User: Which surface of the target does the binder cover? The target is bacterial 3-oxoacyl-[acyl-carrier-protein] reductase FabG: MSDEQFQAMLDIHTVVPFRIIRAAAPYMRDAAKQELAEDKEVFRKIVNVSSTSGMMGNAGQANYSAAKLGVVGLTKTLAKEWGQFKINVNAVAFGFVETRLTAAKEQGEKLEIEGKEIELGIPEQMRQMARMLIPLGRPATPEEAAGVIFFLCSPWSNYVHGQVINCTGGMFGGMYF
The starting minibinder, 77 residues long, is: MSKIEEKAEEIWEKAKKILKKKGFSEEELKEIKPNFILAVIQFLVQEAANVDEMSEEEKEKFRKLLIKEVKELFENQ

Folding the sequences together gives this model.
């Protein structure tokens, strides 16, 4: 793994989330300061995306795992600093989620790249492994992953702060960070 | 409107339809929307930026697009 390959994963999965939050900060904190001066409580939400690879490690993913755990540190630090502004900062650590590419194989979707037809989806062997390792017996759907993000963006999560939520179907059950 | 913003709005509209059926009020949805769009933009950027499949030129172009997306999100809100 080259220095460039290592740095690129840190850039995309740690530095990019930081840049997005920094760009959003004036709009979130300035509004909150005015609301607090008026004795109003208005919650705002930041939800970062982590991974079980960052939380537990995964062989062959040293750069990805480092980057995804880095966002956990950012999450916990910003929660301490921005709680005063009623800005909830949390992360979701995803396990196996069917992406557009992984779900396409079950629907028979194919892509054409440079004149070659490529079949999309999760290999059956990996799907069988998910059934054995995941207590819920399958990967999460994109809708299920979005549901967790939505909850953390809603007023129902106002008292959930500085947390890393495992969205794993019970894989690694009871792991807390 | 950029492709990332358009995709985030598309995802929001689908989510909004489901949430209305679950009894969320318009006021609740208006409060949730900016938080949800911000989270979805972060998710879409990371999903689209598969480092193993992108050249350095593509990565740099993608980084510039990201900064523009965030500015436009808040300038249009």
């Amino acid at each position: 793994m080259s220095d460039e390959q290592f740095q690129a994963m840190l850039d995309i999965h740690t530095v990019v989330p930081f840049r997005i939050i920094r760009a959003a900060a004036p709009y979130m904190r300035d509004a909150a300061k005015q609301e607090l001066a008026e004795d109003k409580e208005v919650f705002r939400k930041i939800v970062n995306v982590s991974s079980t690879s960052g939380m537990m490690g995964n062989a062959g993913q040293a750069n990805y795992s480092a980057a995804k755990l880095g966002v956990v540190g950012l999450t916990k630090t910003l929660a301490k600093e921005w709680g005063q502004f009623k800005i909830n900062v949390n992360a979701v650590a995803f396990g196996f989620v069917e992406t557009r590419l992984t779900a396409a194989k079950e629907q028979g979707e194919k892509l054409e790249i440079e004149g070659k037809e490529i079949e999309l989806g999760i290999p059956e062997q990996m799907r069988q492994m998910a059934r054995m390792l995941i207590p819920l017996g399958r990967p999460a759907t994109p809708e299920e992953a979005a549901g967790v993000i939505f909850f953390l963006c809603s007023p129902w999560s106002n008292y959930v702060h500085g947390q890393v939520i495992n969205c794993t179907g019970g894989m690694f059950g009871g792991m807390y960070f | 409107m950029s492709k990332i913003e358009e995709k985030a709005e598309e995802i929001w509209e689908k989510a909004k339809k489901i949430l209305k059926k679950k009894g969320f009020s318009e006021e609740e949805l208006k409060e949730i929307k900016p938080n949800f769009i911000l989270a979805v933009i972060q998710f879409l950027v990371q999903e689209a930026a598969n480092v193993d499949e992108m050249s350095e030129e593509e990565k740099e172009k993608f980084r510039k697009l990201l900064i523009k997306e965030v500015k436009e999100l808040f300038e249009n809100q």

Advisor: It covers a largely hydrophobic surface: the target's helical stretch from I12 to Y27, a strand including K45 and V49, and a patch from F150 to W156. Nothing here is measured in a lab; structures and effects alike come from a prediction model.

User: Round 1 makes four substitutions in the binder: I to L at position 32, N to Y at 35, Q to I at 46 and N to D at 50. What happens?

Advisor: The variant ranks worse than the start, with no reliable placement on the target. In the starting design, helix 2 uses N35 to hydrogen-bond to the target's K45 and C153 backbone, and Q46 to reach the target's H13 and K68. Those bonds could be lost, but no single substitution can be blamed.

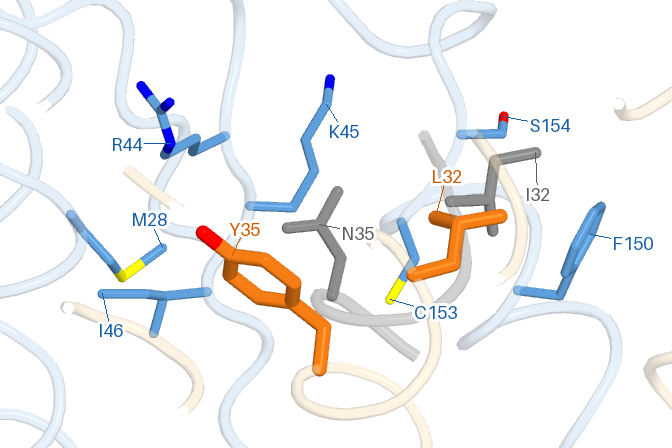
N to Y at 35 and I to L at 32, overlaid on the earlier pose near target K45, F150 and C153, with old side chains gray, new ones orange and target residues blue. The close-ups each come from a single predicted structure, whose polar contacts are dashed; a bond that most other predictions lack is treated as absent in the text.

User: And I to L at position 32 alone?

Advisor: It is predicted to weaken binding. The binder's I32 nestles against the target's F150, C153, S154 and P155, whereas leucine yields no trustworthy pose. Both are hydrophobic, so branching and shape probably matter.

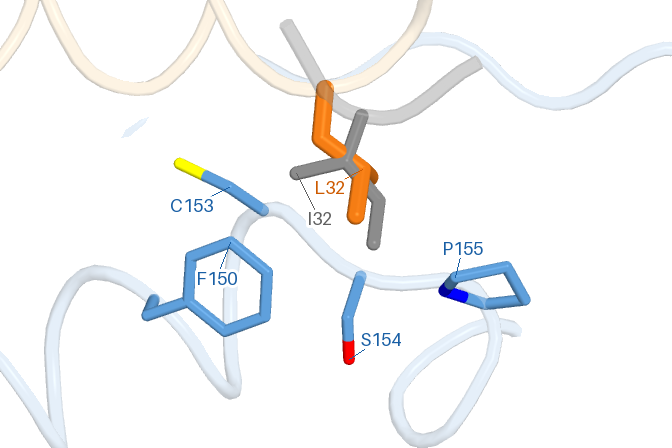
I to L at 32, beside target F150, C153, S154 and P155.

User: Round 3 combines E to R at position 31, I to D at 32, L to Q at 38 and F to R at 74. How does it fare?

Advisor: It ranks worse, and its placement is uncertain. The binder's E31 only grazed the target, but I32, L38 (against target I20) and F74 (against target A24 and Y27) made nonpolar contacts. Polar replacements plausibly suit those spots poorly.

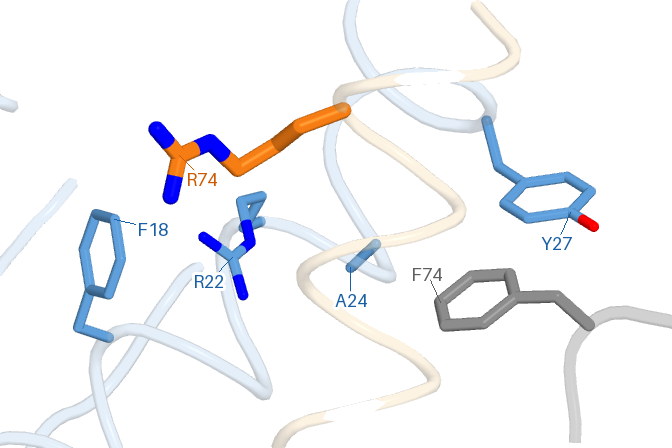
F to R at 74, overlaid on the earlier pose near target A24 and Y27.

User: What about I to E at position 32?

Advisor: This ranks worse too. No dependable pose emerges, perhaps because a charge is costly to bury beside the target's F150 and P155.

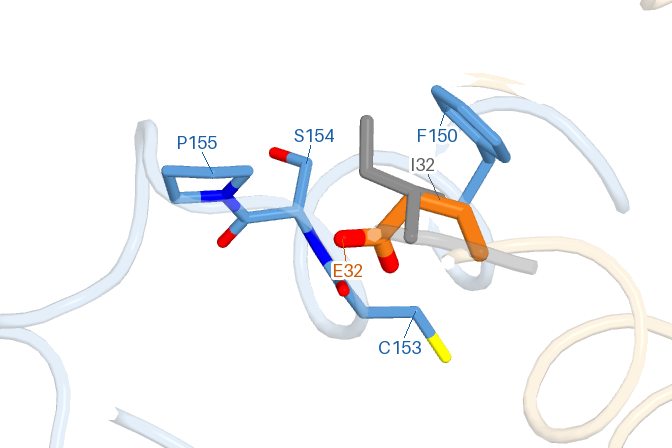
I to E at 32, beside target F150, C153, S154 and P155.

User: And I to A at position 32?

Advisor: Weaker binding is predicted, again without a clear pose. Alanine probably underfills the patch. With leucine and glutamate also ranking lower, the site seems to need isoleucine's particular hydrophobic shape.

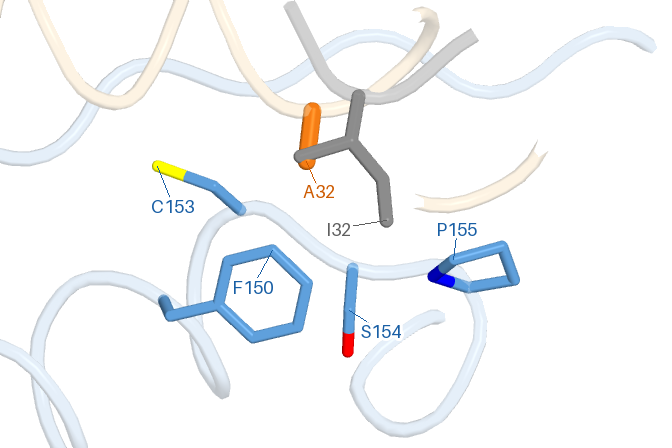
I to A at 32, beside target F150, C153, S154 and P155.

User: Round 6 is L to Y at position 38. What follows?

Advisor: It ranks worse, so the start remains the working design. The binder's L38 rests on the target's I20. The tyrosine variant cannot be placed reliably, and its larger ring may crowd that helix.

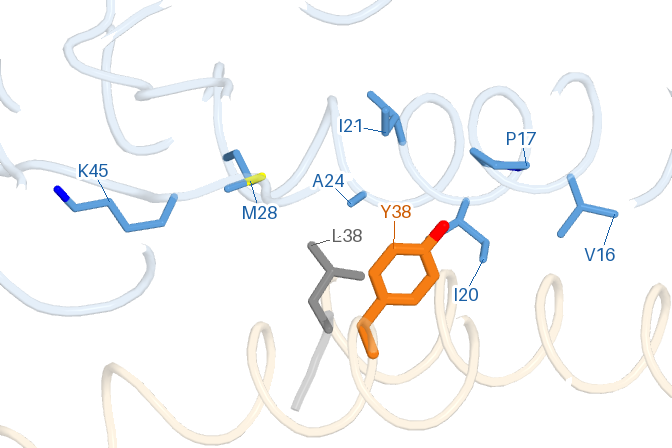
L to Y at 38, overlaid on the earlier pose near target P17, I20 and A24.

User: What does R to F at position 63 do?

Advisor: It is predicted to strengthen binding and enters the working design. On binder helix 3, R63 formed a salt bridge with the target's D11 but sat near the target's like-charged R19. F63 lies against V16 and R19 instead, probably trading repulsion for nonpolar packing. The binder's K59 takes over the bridge to D11.

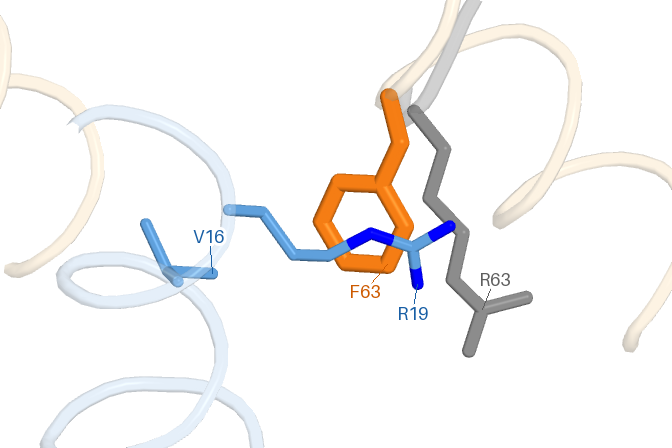
R to F at 63 near target V16 and R19, with the old binder overlaid on the new pose.

User: Round 8 is F to V at position 74. How does it compare?

Advisor: It ranks worse than the working design. The binder's F74 spans the target's A24, Y27 and M28. Valine no longer reaches M28, and the binder's V70 loses the target's A23, suggesting that this end of helix 3 needs a large side chain.

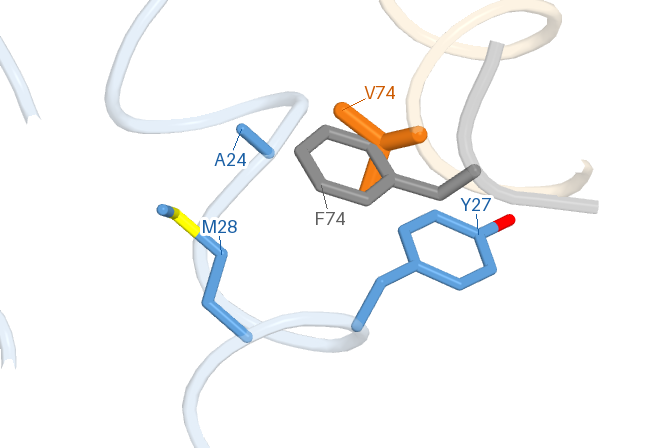
F to V at 74, near target A24, Y27 and M28.

User: And N to S at position 35?

Advisor: The ranking is about the same, and the substitution is not adopted. Serine still touches the target's K45 and C153 and keeps the hydrogen bond to the K45 backbone. It loses the bond to C153, which therefore looks dispensable.

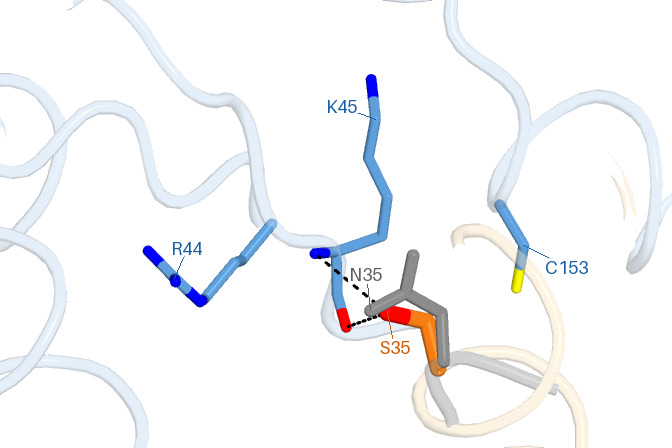
N to S at 35, near target K45 and C153.

User: What about A to H at position 49?

Advisor: Predicted binding is essentially unchanged, so alanine stays. It only brushes the target's I12, and histidine makes no lasting contact, as suits a peripheral position.

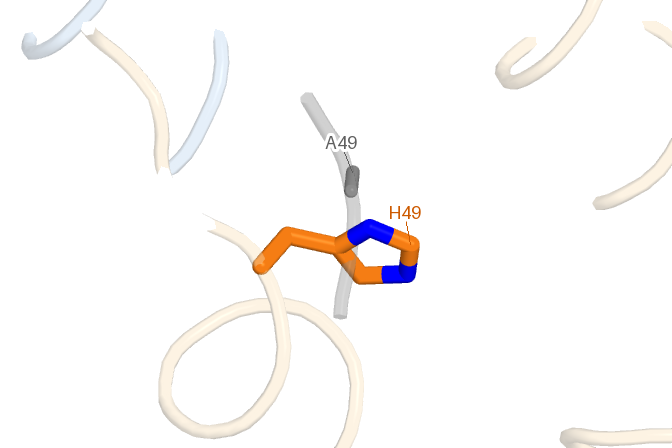
A to H at 49, with no target residue close enough to draw.

User: Round 11 brings N to D at position 35, Q to K at 42, Q to K at 46 and K to E at 71. What is the result?

Advisor: It ranks far worse, with no credible pose. The binder's Q42 lay against target P17 and I20, its Q46 hydrogen-bonded to target K68, and its K71 leaned on target Y27. Lysine at 46 could repel K68, and aspartate at 35 cannot donate asparagine's side-chain hydrogen bonds, but neither effect is isolated.

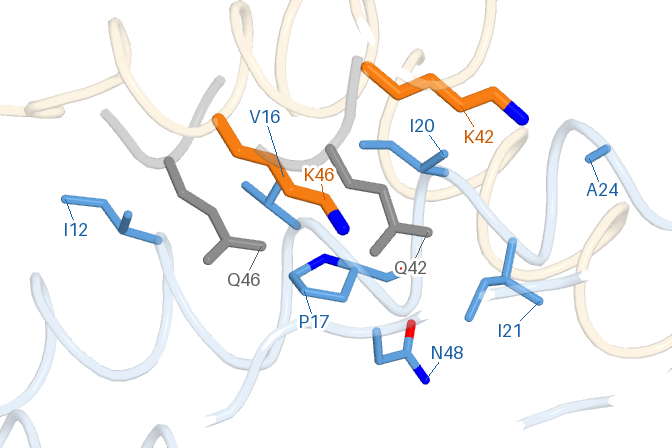
Q to K at 46 and at 42, overlaid on the earlier pose near target I12, P17, I20 and N48.

User: And F to D at position 24, E to A at 28, F to M at 36 and K to E at 71?

Advisor: Together they are predicted to weaken binding greatly, and the pose is unresolved. The binder's F24, in a loop, and F36 both pressed on the target's F150, with F36 also reaching I149; E28 had no steady partner. Losing that aromatic cluster is a plausible cause, though the substitution at 71 appears in both of these large drops.

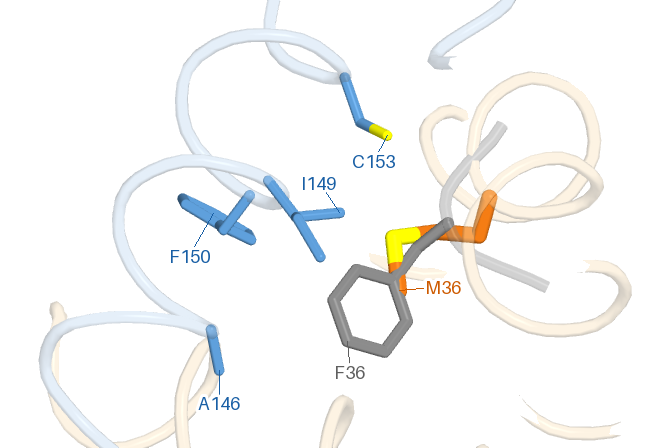
F to M at 36, overlaid on the earlier pose near target I149 and F150.

User: Round 13 is A to I at position 48. What happens?

Advisor: It ranks better and is carried forward. Alanine had no steady contact, and isoleucine merely skims the target's K105 and E106, which explains little. However, the pose shifts: the binder's A39 meets target V47, its D52 meets target I12, and its E47 forms a salt bridge with target K68, while the bridge from K59 to target D11 disappears. The benefit may be indirect.

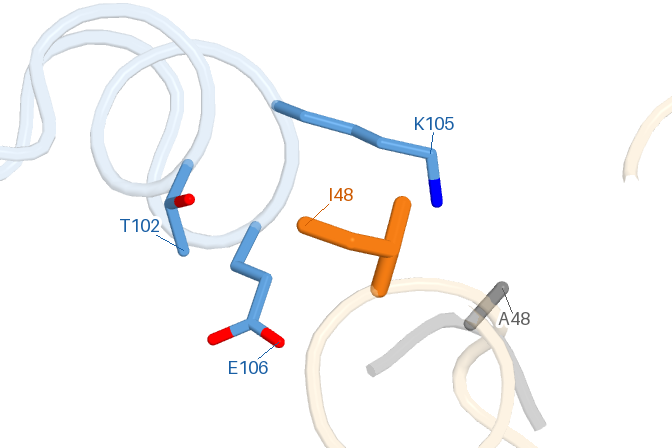
A to I at 48, near target K105 and E106.

User: What about L to A at position 19?

Advisor: Stronger binding is predicted, and the working design takes it on. This helix 1 position still touches the target's F150, now joined by the binder's W12 and L29. The smaller side chain may let them close around the ring. Elsewhere, the binder's Q42 swaps a hydrogen bond with target N48 for one with the V47 backbone.

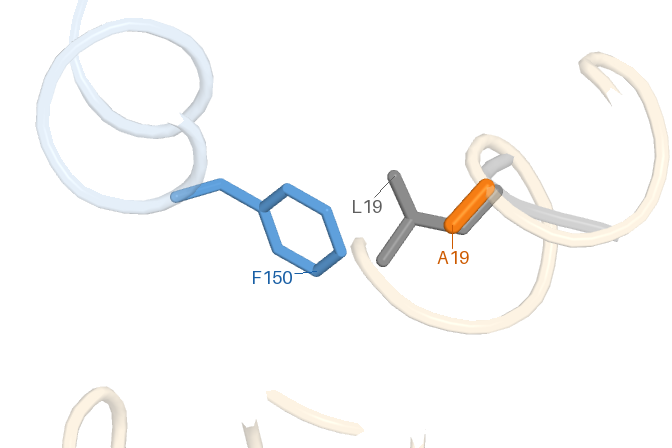
L to A at 19, beside target F150.

User: Round 15 combines K to R at position 33, N to S at 35, I to K at 41 and F to L at 43. How does it do?

Advisor: It ranks better, and all four are kept. In the binder, position 33 still lacks a steady partner, 41 still grazes target I20, and 43 still sits on target V49. S35 behaves as it did in round 9, when it was neutral alone. The binder's Q42 regains target P17 and N48 but leaves I20, and its Q46 loses a hydrogen bond to target H13. These contacts do not single out a cause.

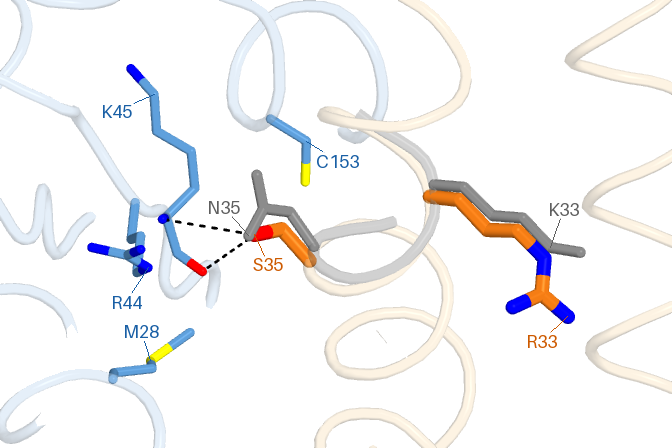
N to S at 35 and K to R at 33, with target M28, K45 and C153.

User: Which design is best overall, and what does this target want?

Advisor: The round 15 design, which ranks far better than the start and has a confidently predicted interface: MSKIEEKAEEIWEKAKKIAKKKGFSEEELKEIRPSFILAVKQLLVQEIANVDEMSEEEKEKFFKLLIKEVKELFENQ

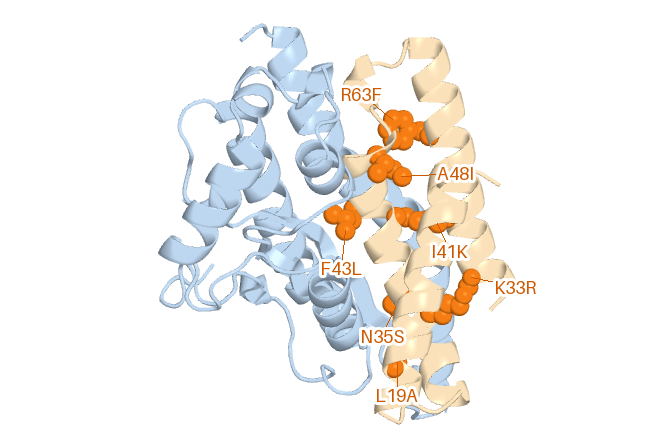
The whole final complex, target pale blue and binder pale orange, with side chains that differ from the start as orange spheres.

The predictions favor a hydrophobic cluster around the target's F150, built from the binder's W12, F24, L29, F36 and especially I32, with a small residue at 19. Along the target's helix, they favor leucine at binder position 38 and phenylalanine at 63 and 74. Neutral polar groups serve the strand and its surroundings: binder S35 bonds to the target's K45 backbone, Q42 to N48 and the V49 backbone, and Q46 to K68. Isoleucine at 48 also helps, perhaps through the pose.

They disfavor reshaping, shrinking or charging binder position 32, tyrosine at 38, valine at 74 and arginine at 63 beside the target's R19. Adding charges across the contact face also looks risky, although that evidence comes mostly from combined substitutions.